How does an antibody hold a small protein whose sequence sets charged and greasy side chains almost side by side? Covering a nonpolar group is usually favorable, but taking water from a neighboring charge is costly unless a partner replaces it. That is the problem posed by our target, a helix-turn-helix transcriptional regulator from Vibrio.

Target sequence: MNNINQPAKTNHQQTVQRLLTYSDVCEITNRSRKTIWAKVQNNSFPRPVKQGNRTVGWRQSDIELWINSNIGGSANA

Starting antibody Fv: VH: QVQLVQSGAEVKKPGASVKVSCKASGYDLFYSWSHWVRQAPGQGLEWMGYINMGFDNTKYNEKFKGKATMTSDTSASTAYMELSSLRSDDTAVYYCARASLLFPGLLDYWGQGTTVTVSS VL: DIVMTQSPSTLSASVGDRVTITCKASQSIRTFLAWYQQKPGKAPKLLISDASTLQSGVPSRFSGSGSGTEFTLTISSLQPDDFATYFCQQTRSSPYTFGQGTKLEIK

The two are predicted to dock like this:
Amino acid sequence: MNNINQPAKTNHQQTVQRLLTYSDVCEITNRSRKTIWAKVQNNSFPRPVKQGNRTVGWRQSDIELWINSNIGGSANA
Amino acid sequence: QVQLVQSGAEVKKPGASVKVSCKASGYDLFYSWSHWVRQAPGQGLEWMGYINMGFDNTKYNEKFKGKATMTSDTSASTAYMELSSLRSDDTAVYYCARASLLFPGLLDYWGQGTTVTVSS
Amino acid sequence: DIVMTQSPSTLSASVGDRVTITCKASQSIRTFLAWYQQKPGKAPKLLISDASTLQSGVPSRFSGSGSGTEFTLTISSLQPDDFATYFCQQTRSSPYTFGQGTKLEIK
């Protein structure tokens, strides 16, 4: 296979995205931590990134997609 | 392209109220955060609160609860802040500022400021 | 509330100098820190987000560093256009508090 050497993403001022913590998500959504936890359990909120059993946070793209789906489909969460 | 244009300067007497507007263009007000920031003459910046209509999320700095009321008319792309029971120490420049949806605290665009002067 | 403390309050320097402004948070804010520049009669302008990320159009002589509770803004070679007041702000959680500001005066 001829190697199309993909240039490293060296112009990446934004290629590394920090995860959104519980605190971040609660602030954005105006929901309690308990509410977000319950929504994750019933699959009505994106699944978090975990380290073992601990929630590390959420990918920004997953939250963005969830917001767009909720706003585009229904005005009420 | 993102632009925030605030209403003009106001001179008020103690006890009156004032409503400052912030017209947004180049973005959807519904999916962003409209913040208000106060700067008294010769002083620093004080965060007053934010409003986001998409998540029904309005929060005030405790210092300004009862003084400030923030509202938004997304169909007019305009955020508002009303100050009630004005006193001379409410004299300041009031800024509106925007934060993008996923970064509610980061004020990436600012209005030009509205000077409110409260004098007898 | 997270208290943000800047030092110094006023800084006098000459064109070409390297200047450093410090901002301390009363509790860890990880990297959730922004720096703003404000010139007299104008609104603040965002320079740096997330402690170290330069905003588009900001000259490369500006840099930010730090995490946790201590942060610095550095101007590597001061220019006349840099005469302004600088504010840090924690962007971790509401209320999104500012430092008291550092007035940079050109000697």

Binder residues are marked heavy or light, and numbering runs sequentially along each chain rather than by an antibody scheme. All structures and binding outcomes here are computed, and none has been measured. Each trial is compared with the parent, the best design so far.

What is the predicted consequence of heavy Y50->T for binding?

Result: Essentially unaltered binding. The mutation trades an aromatic ring in CDR-H2 for a small side chain that also bears a hydroxyl. Neither version can be placed reliably on the target, so there are no contacts to compare. The starting design remains the parent.

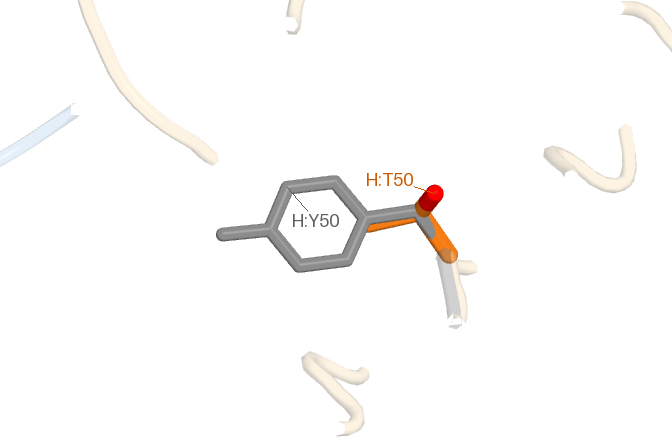
Heavy Y50->T, with the old binder laid onto the new pose, the old side chain gray and the new one orange; target residues, blue in close-ups, are too distant to appear. Dashes in these pictures mark polar contacts in a single prediction; a bond that most other predictions lack is treated as absent in the text.

Do heavy Y31->G and light T53->R make the binder less effective?

Result: Yes, it is predicted to be less effective. CDR-H1 loses a ring and gains backbone freedom, while CDR-L2 gains a positive charge. With the docking still uncertain, contacts cannot explain the decline, and neither mutation is kept.

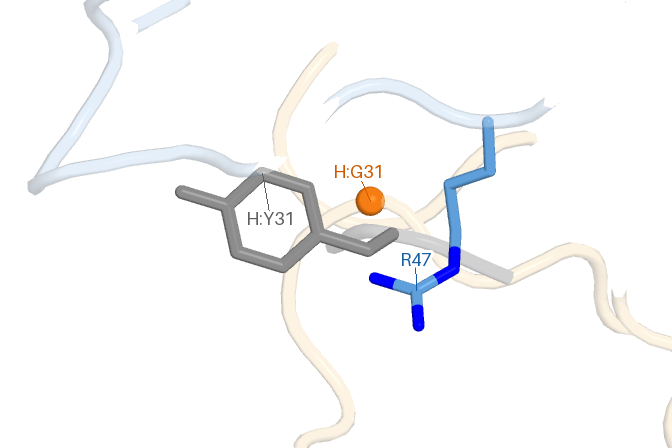
Heavy Y31->G with target R47, the old binder laid onto the new pose.

What should we expect of light F32->R?

Result: It is expected to enhance binding greatly. A well-defined complex now appears, in which this CDR-L1 arginine forms a salt bridge with target D24 and lies against target R18. Two nearby positive charges may seem unfavorable, but the flat ends of arginines can stack when an acid helps offset the repulsion. The salt bridge, which phenylalanine cannot make, plausibly anchors the complex. This variant becomes the parent.

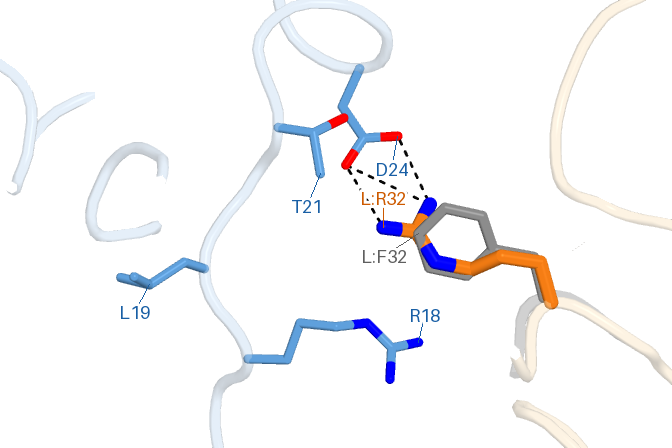
Light F32->R with target R18, L19, T21 and D24.

Do heavy N52->Q and heavy S100->E compromise binding?

Result: They don't; they strengthen it in the prediction. Heavy position 52, in CDR-H2, has no consistent target contact before or after. In CDR-H3, heavy S100 has none either, and the glutamate only grazes target N11 and Q14.

The binder also moves. Heavy W33 comes to rest on target E27, heavy L101 meets target I28, and heavy F55 gains a backbone hydrogen bond to target N30, while light S94 loses its hydrogen bond to target E27. The benefit may therefore be indirect, and this trial alone cannot assign it. Both mutations pass into the parent.

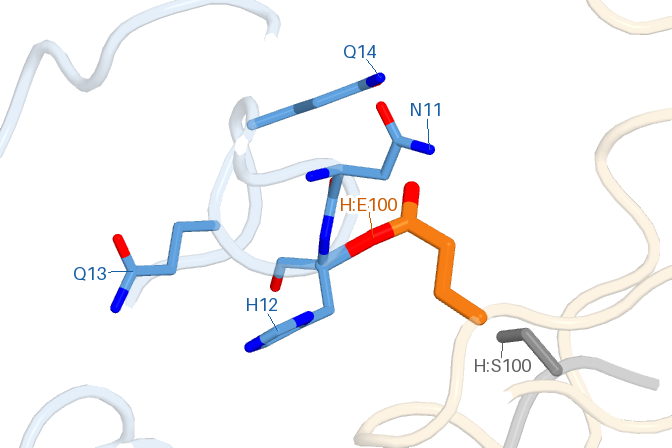
Heavy S100->E with target N11, H12, Q13 and Q14.

True or false: a variant with heavy N57->S and light R32->H binds about as well as the parent?

Result: False; it is predicted to bind far worse. In the parent, heavy N57 of CDR-H2 hydrogen-bonds to the backbone of target E27 and touches target N30, while light R32 pairs with target D24. The variant has no dependable placement. Both replacements are shorter and histidine is mostly neutral, so either could be responsible. The parent stands.

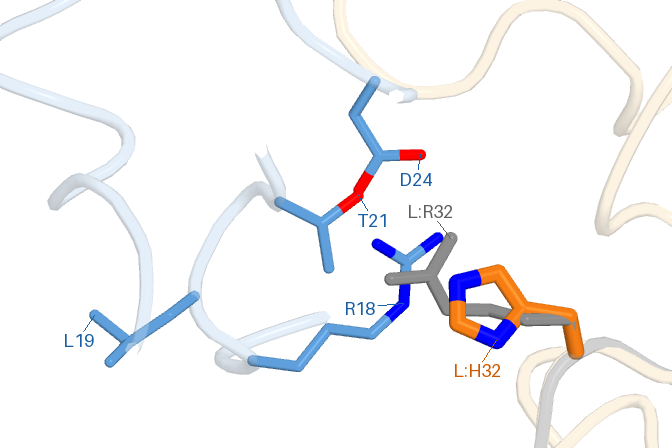
Light R32->H laid onto the parent's pose, with target R18, L19, T21 and D24.

Would heavy F103->S tighten or loosen the grip on the target?

Result: Loosen it greatly, as modelled. This CDR-H3 ring lies against target V16, R18 and Q60, whereas serine scarcely reaches target R18. The binder shifts, and heavy L102 leaves target L20. Even arginine and glutamine have carbon-rich stems that a ring can cover, and serine is probably too small and polar for that job. We keep phenylalanine.

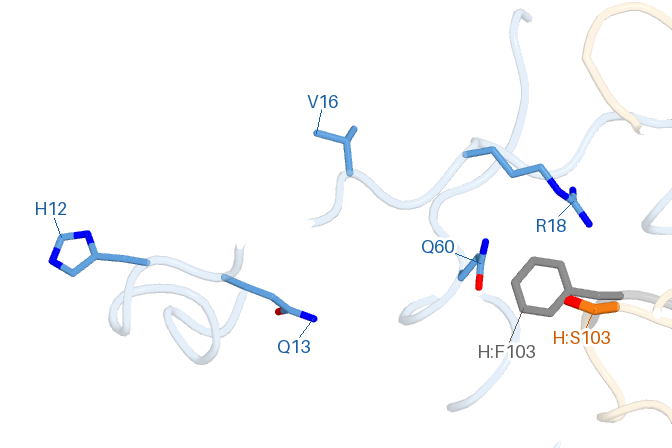
Heavy F103->S with target H12, Q13, V16, R18 and Q60.

How would you summarize the effect of heavy F103->R with light R32->H?

Result: Sharply reduced predicted binding. Heavy R103 replaces the ring's packing with a positive charge near target R18. Light H32 still touches target R18 but makes no salt bridge to target D24. As the complex rearranges, light D50 loses its salt bridge to target R18, and heavy L102 again leaves target L20. Lost packing and poorer charge pairing may both contribute, and neither mutation goes forward.

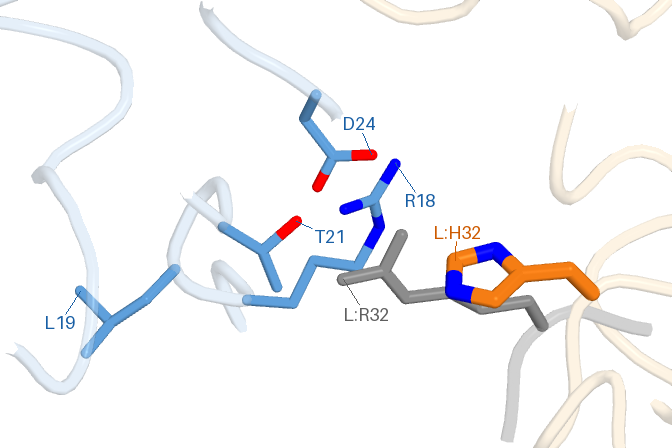
Light R32->H with target R18, L19, T21 and D24.

Do heavy E100->S and light R32->F render the binder less effective?

Result: Yes, far less effective by computation. Both positions return to their starting residues, removing the arginine that pairs with target D24 and the glutamate beside target N11 and Q14. No clear binding arrangement survives, so heavy Q52, the only remaining mutation, seems unable to sustain one. The parent is unchanged.

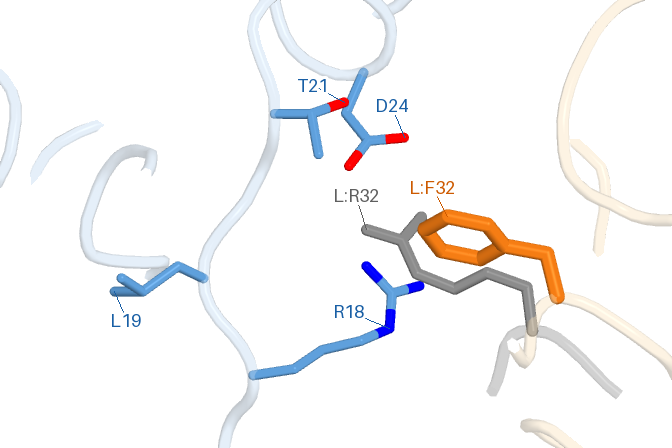
Light R32->F with target R18, L19, T21 and D24.

Briefly, what is the expected effect of heavy F55->E with light D50->Y?

Result: They are expected to diminish binding. Heavy F55 in CDR-H2 covers a largely nonpolar patch of target T29, W66, I67 and I71, while glutamate merely brushes target I71. In CDR-L2, tyrosine replaces the salt bridge to target R18 with a hydrogen bond and packing.

The binder resettles. Heavy F30 moves from target I71 to G72, heavy Y31 meets target I67, and heavy K59 forms a salt bridge with target E27. Heavy D56 and N57 lose their hydrogen bonds to target N30 and E27, respectively. The new contacts apparently fail to repay the losses, though we cannot divide the cost between the mutations. Both are dropped.

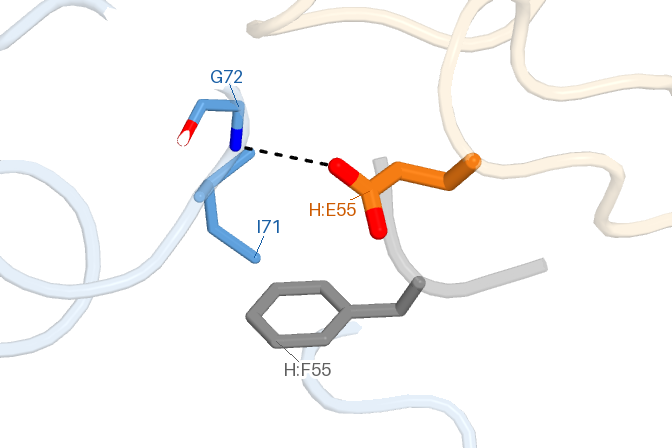
Heavy F55->E with target I71 and G72, the old binder laid onto the new pose.

Does heavy E100->N compromise binding?

Result: Yes, predicted binding is severely compromised. The glutamate only skims target N11 and Q14, yet with the shorter, neutral asparagine the binder has no reliable position. Such faint contacts do not explain so large a loss. Glutamate stays.

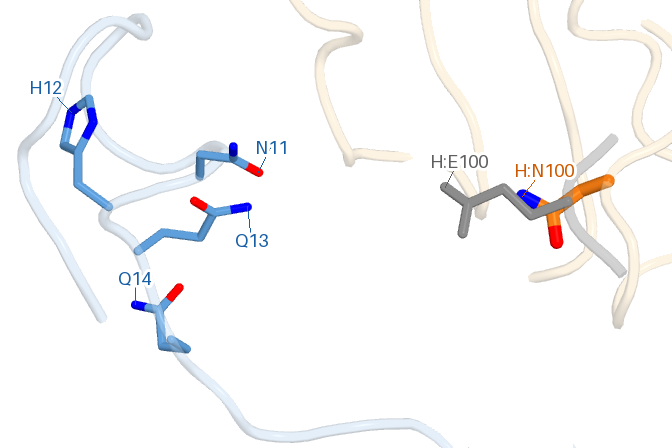
Heavy E100->N with target N11, H12, Q13 and Q14.

True or false: the heavy E100->S variant and the parent bind about equally?

Result: False; the variant is computed to bind far worse. Serine makes no lasting target contact, and in the shifted complex heavy F30 leaves target I71 and heavy L101 leaves target I28. Because heavy Q52 is still present, this isolates the glutamate's importance within that earlier pair. Its charge or length may help position CDR-H3, which would also fit the asparagine result. We retain the parent.

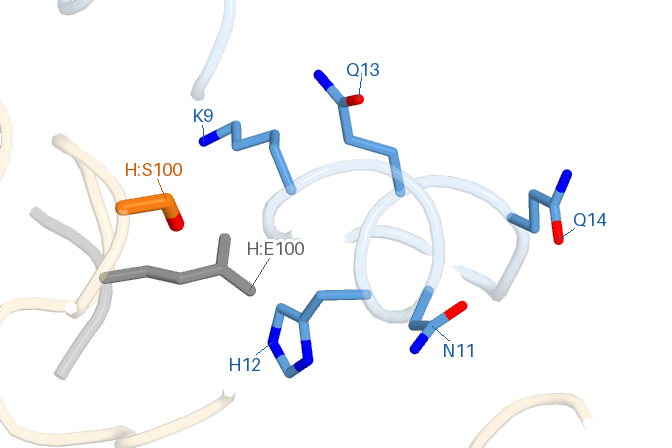
Heavy E100->S with target K9, N11, H12, Q13 and Q14.

Would light R32->Y tighten or loosen the grip?

Result: Loosen it a great deal, according to the prediction. The arginine's contacts with target D24 and R18 give way to an undefined complex. Tyrosine offers a ring and a hydroxyl but no positive charge. Together with the phenylalanine and histidine variants, this suggests that the position needs a charge able to reach target D24. Arginine stays.

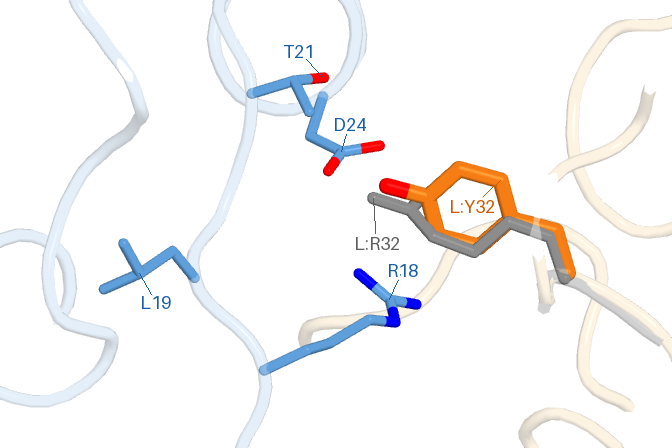
Light R32->Y laid onto the parent's pose, with target R18, L19, T21 and D24.

What is the binding consequence of heavy L101->G?

Result: Greatly reduced binding in the model. This CDR-H3 leucine nestles against target I28 and I67, whereas the glycine variant cannot be docked with confidence. Glycine removes the hydrophobic side chain and may also make the loop too flexible. Leucine is kept.

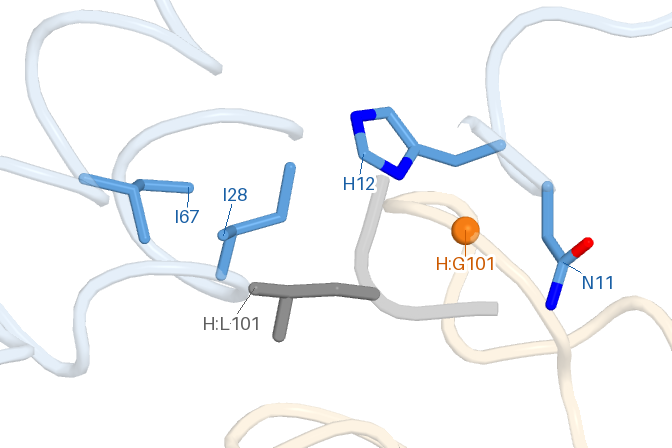
Heavy L101->G laid onto the parent's pose, with target N11, H12, I28 and I67.

Does heavy L102->I make the binder less effective?

Result: Yes, it is predicted to be much less effective. This CDR-H3 leucine fits against target L20, I28 and Q60, and its isomer yields no trustworthy placement. Size and greasiness hardly change, so shape is the likely cause: isoleucine branches closer to the backbone, which may spoil the fit or alter the loop. The parent stands.

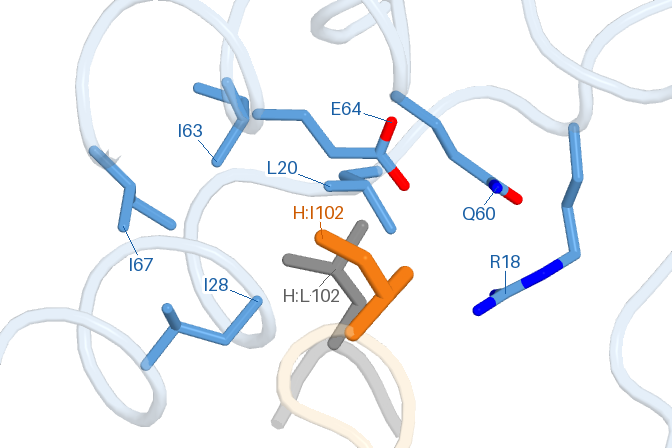
Heavy L102->I with target R18, L20, I28, Q60, I63, E64 and I67.

In short, what should we expect of heavy G54->L?

Result: It is expected to enhance binding. Glycine at this CDR-H2 position grazes target I71, and leucine just reaches both target I67 and I71. The binder shifts so that heavy Q52 hydrogen-bonds to the backbone of target I28, light S94 regains its hydrogen bond to target E27, and light Y96 settles against that same glutamate. Meanwhile heavy F30, F55 and P104 lose their packing with target I71, I67 and E27, respectively. The gain may owe more to this reseating than to leucine's own slight contacts. The mutation is kept.

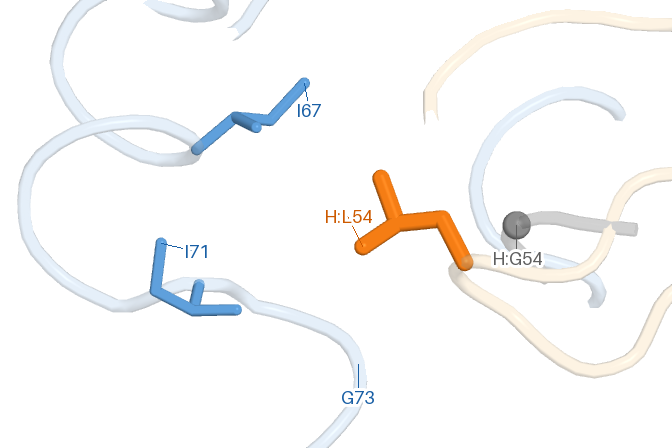
Heavy G54->L with target I67, I71 and G73.

The best design overall thus carries heavy N52->Q, G54->L and S100->E with light F32->R. It has a confidently modelled interface and is predicted to bind far better than the start.

Final design: VH: QVQLVQSGAEVKKPGASVKVSCKASGYDLFYSWSHWVRQAPGQGLEWMGYIQMLFDNTKYNEKFKGKATMTSDTSASTAYMELSSLRSDDTAVYYCARAELLFPGLLDYWGQGTTVTVSS VL: DIVMTQSPSTLSASVGDRVTITCKASQSIRTRLAWYQQKPGKAPKLLISDASTLQSGVPSRFSGSGSGTEFTLTISSLQPDDFATYFCQQTRSSPYTFGQGTKLEIK

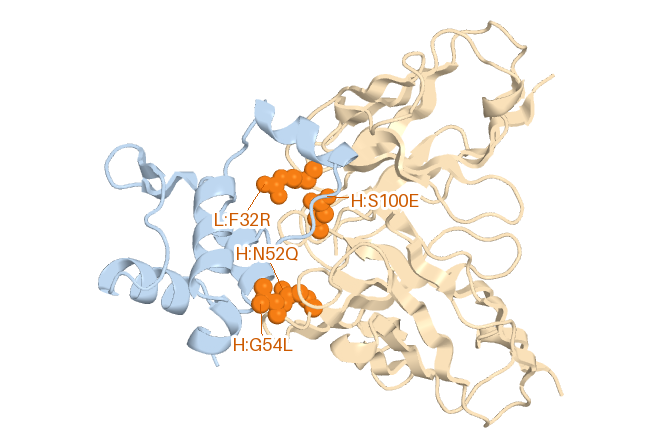
The whole final complex, with the target pale blue, the binder pale orange and the side chains that differ from the start as orange spheres.

So what does this target want from a binder? At its charged patch, the predictions favor complementary charges: light R32 and R92 for target D24, and light D50 for target R18. Across its nonpolar surface they favor well-shaped hydrophobic side chains, with heavy L101 on target I28 and I67, heavy L102 on target L20, heavy F55 on target I28, T29 and W66, and heavy L54 at the edge. They also favor the ring of heavy F103 against target R18, and glutamate at heavy position 100 despite its sparse contacts.

Around target E27, the model places heavy W33 and Y50 with light S94 and Y96, while heavy Q52, F55, D56 and N57 make backbone-mediated hydrogen bonds to target E27, I28 and N30. These particular interactions are not tested individually in a well-defined complex.

The predictions argue against a ring at light position 32, a short neutral residue at heavy 100, a tiny one at heavy 101 or 103, and even isoleucine at heavy 102. Charges at heavy 55 and 103 also look unfavorable, though that evidence comes only from paired mutations.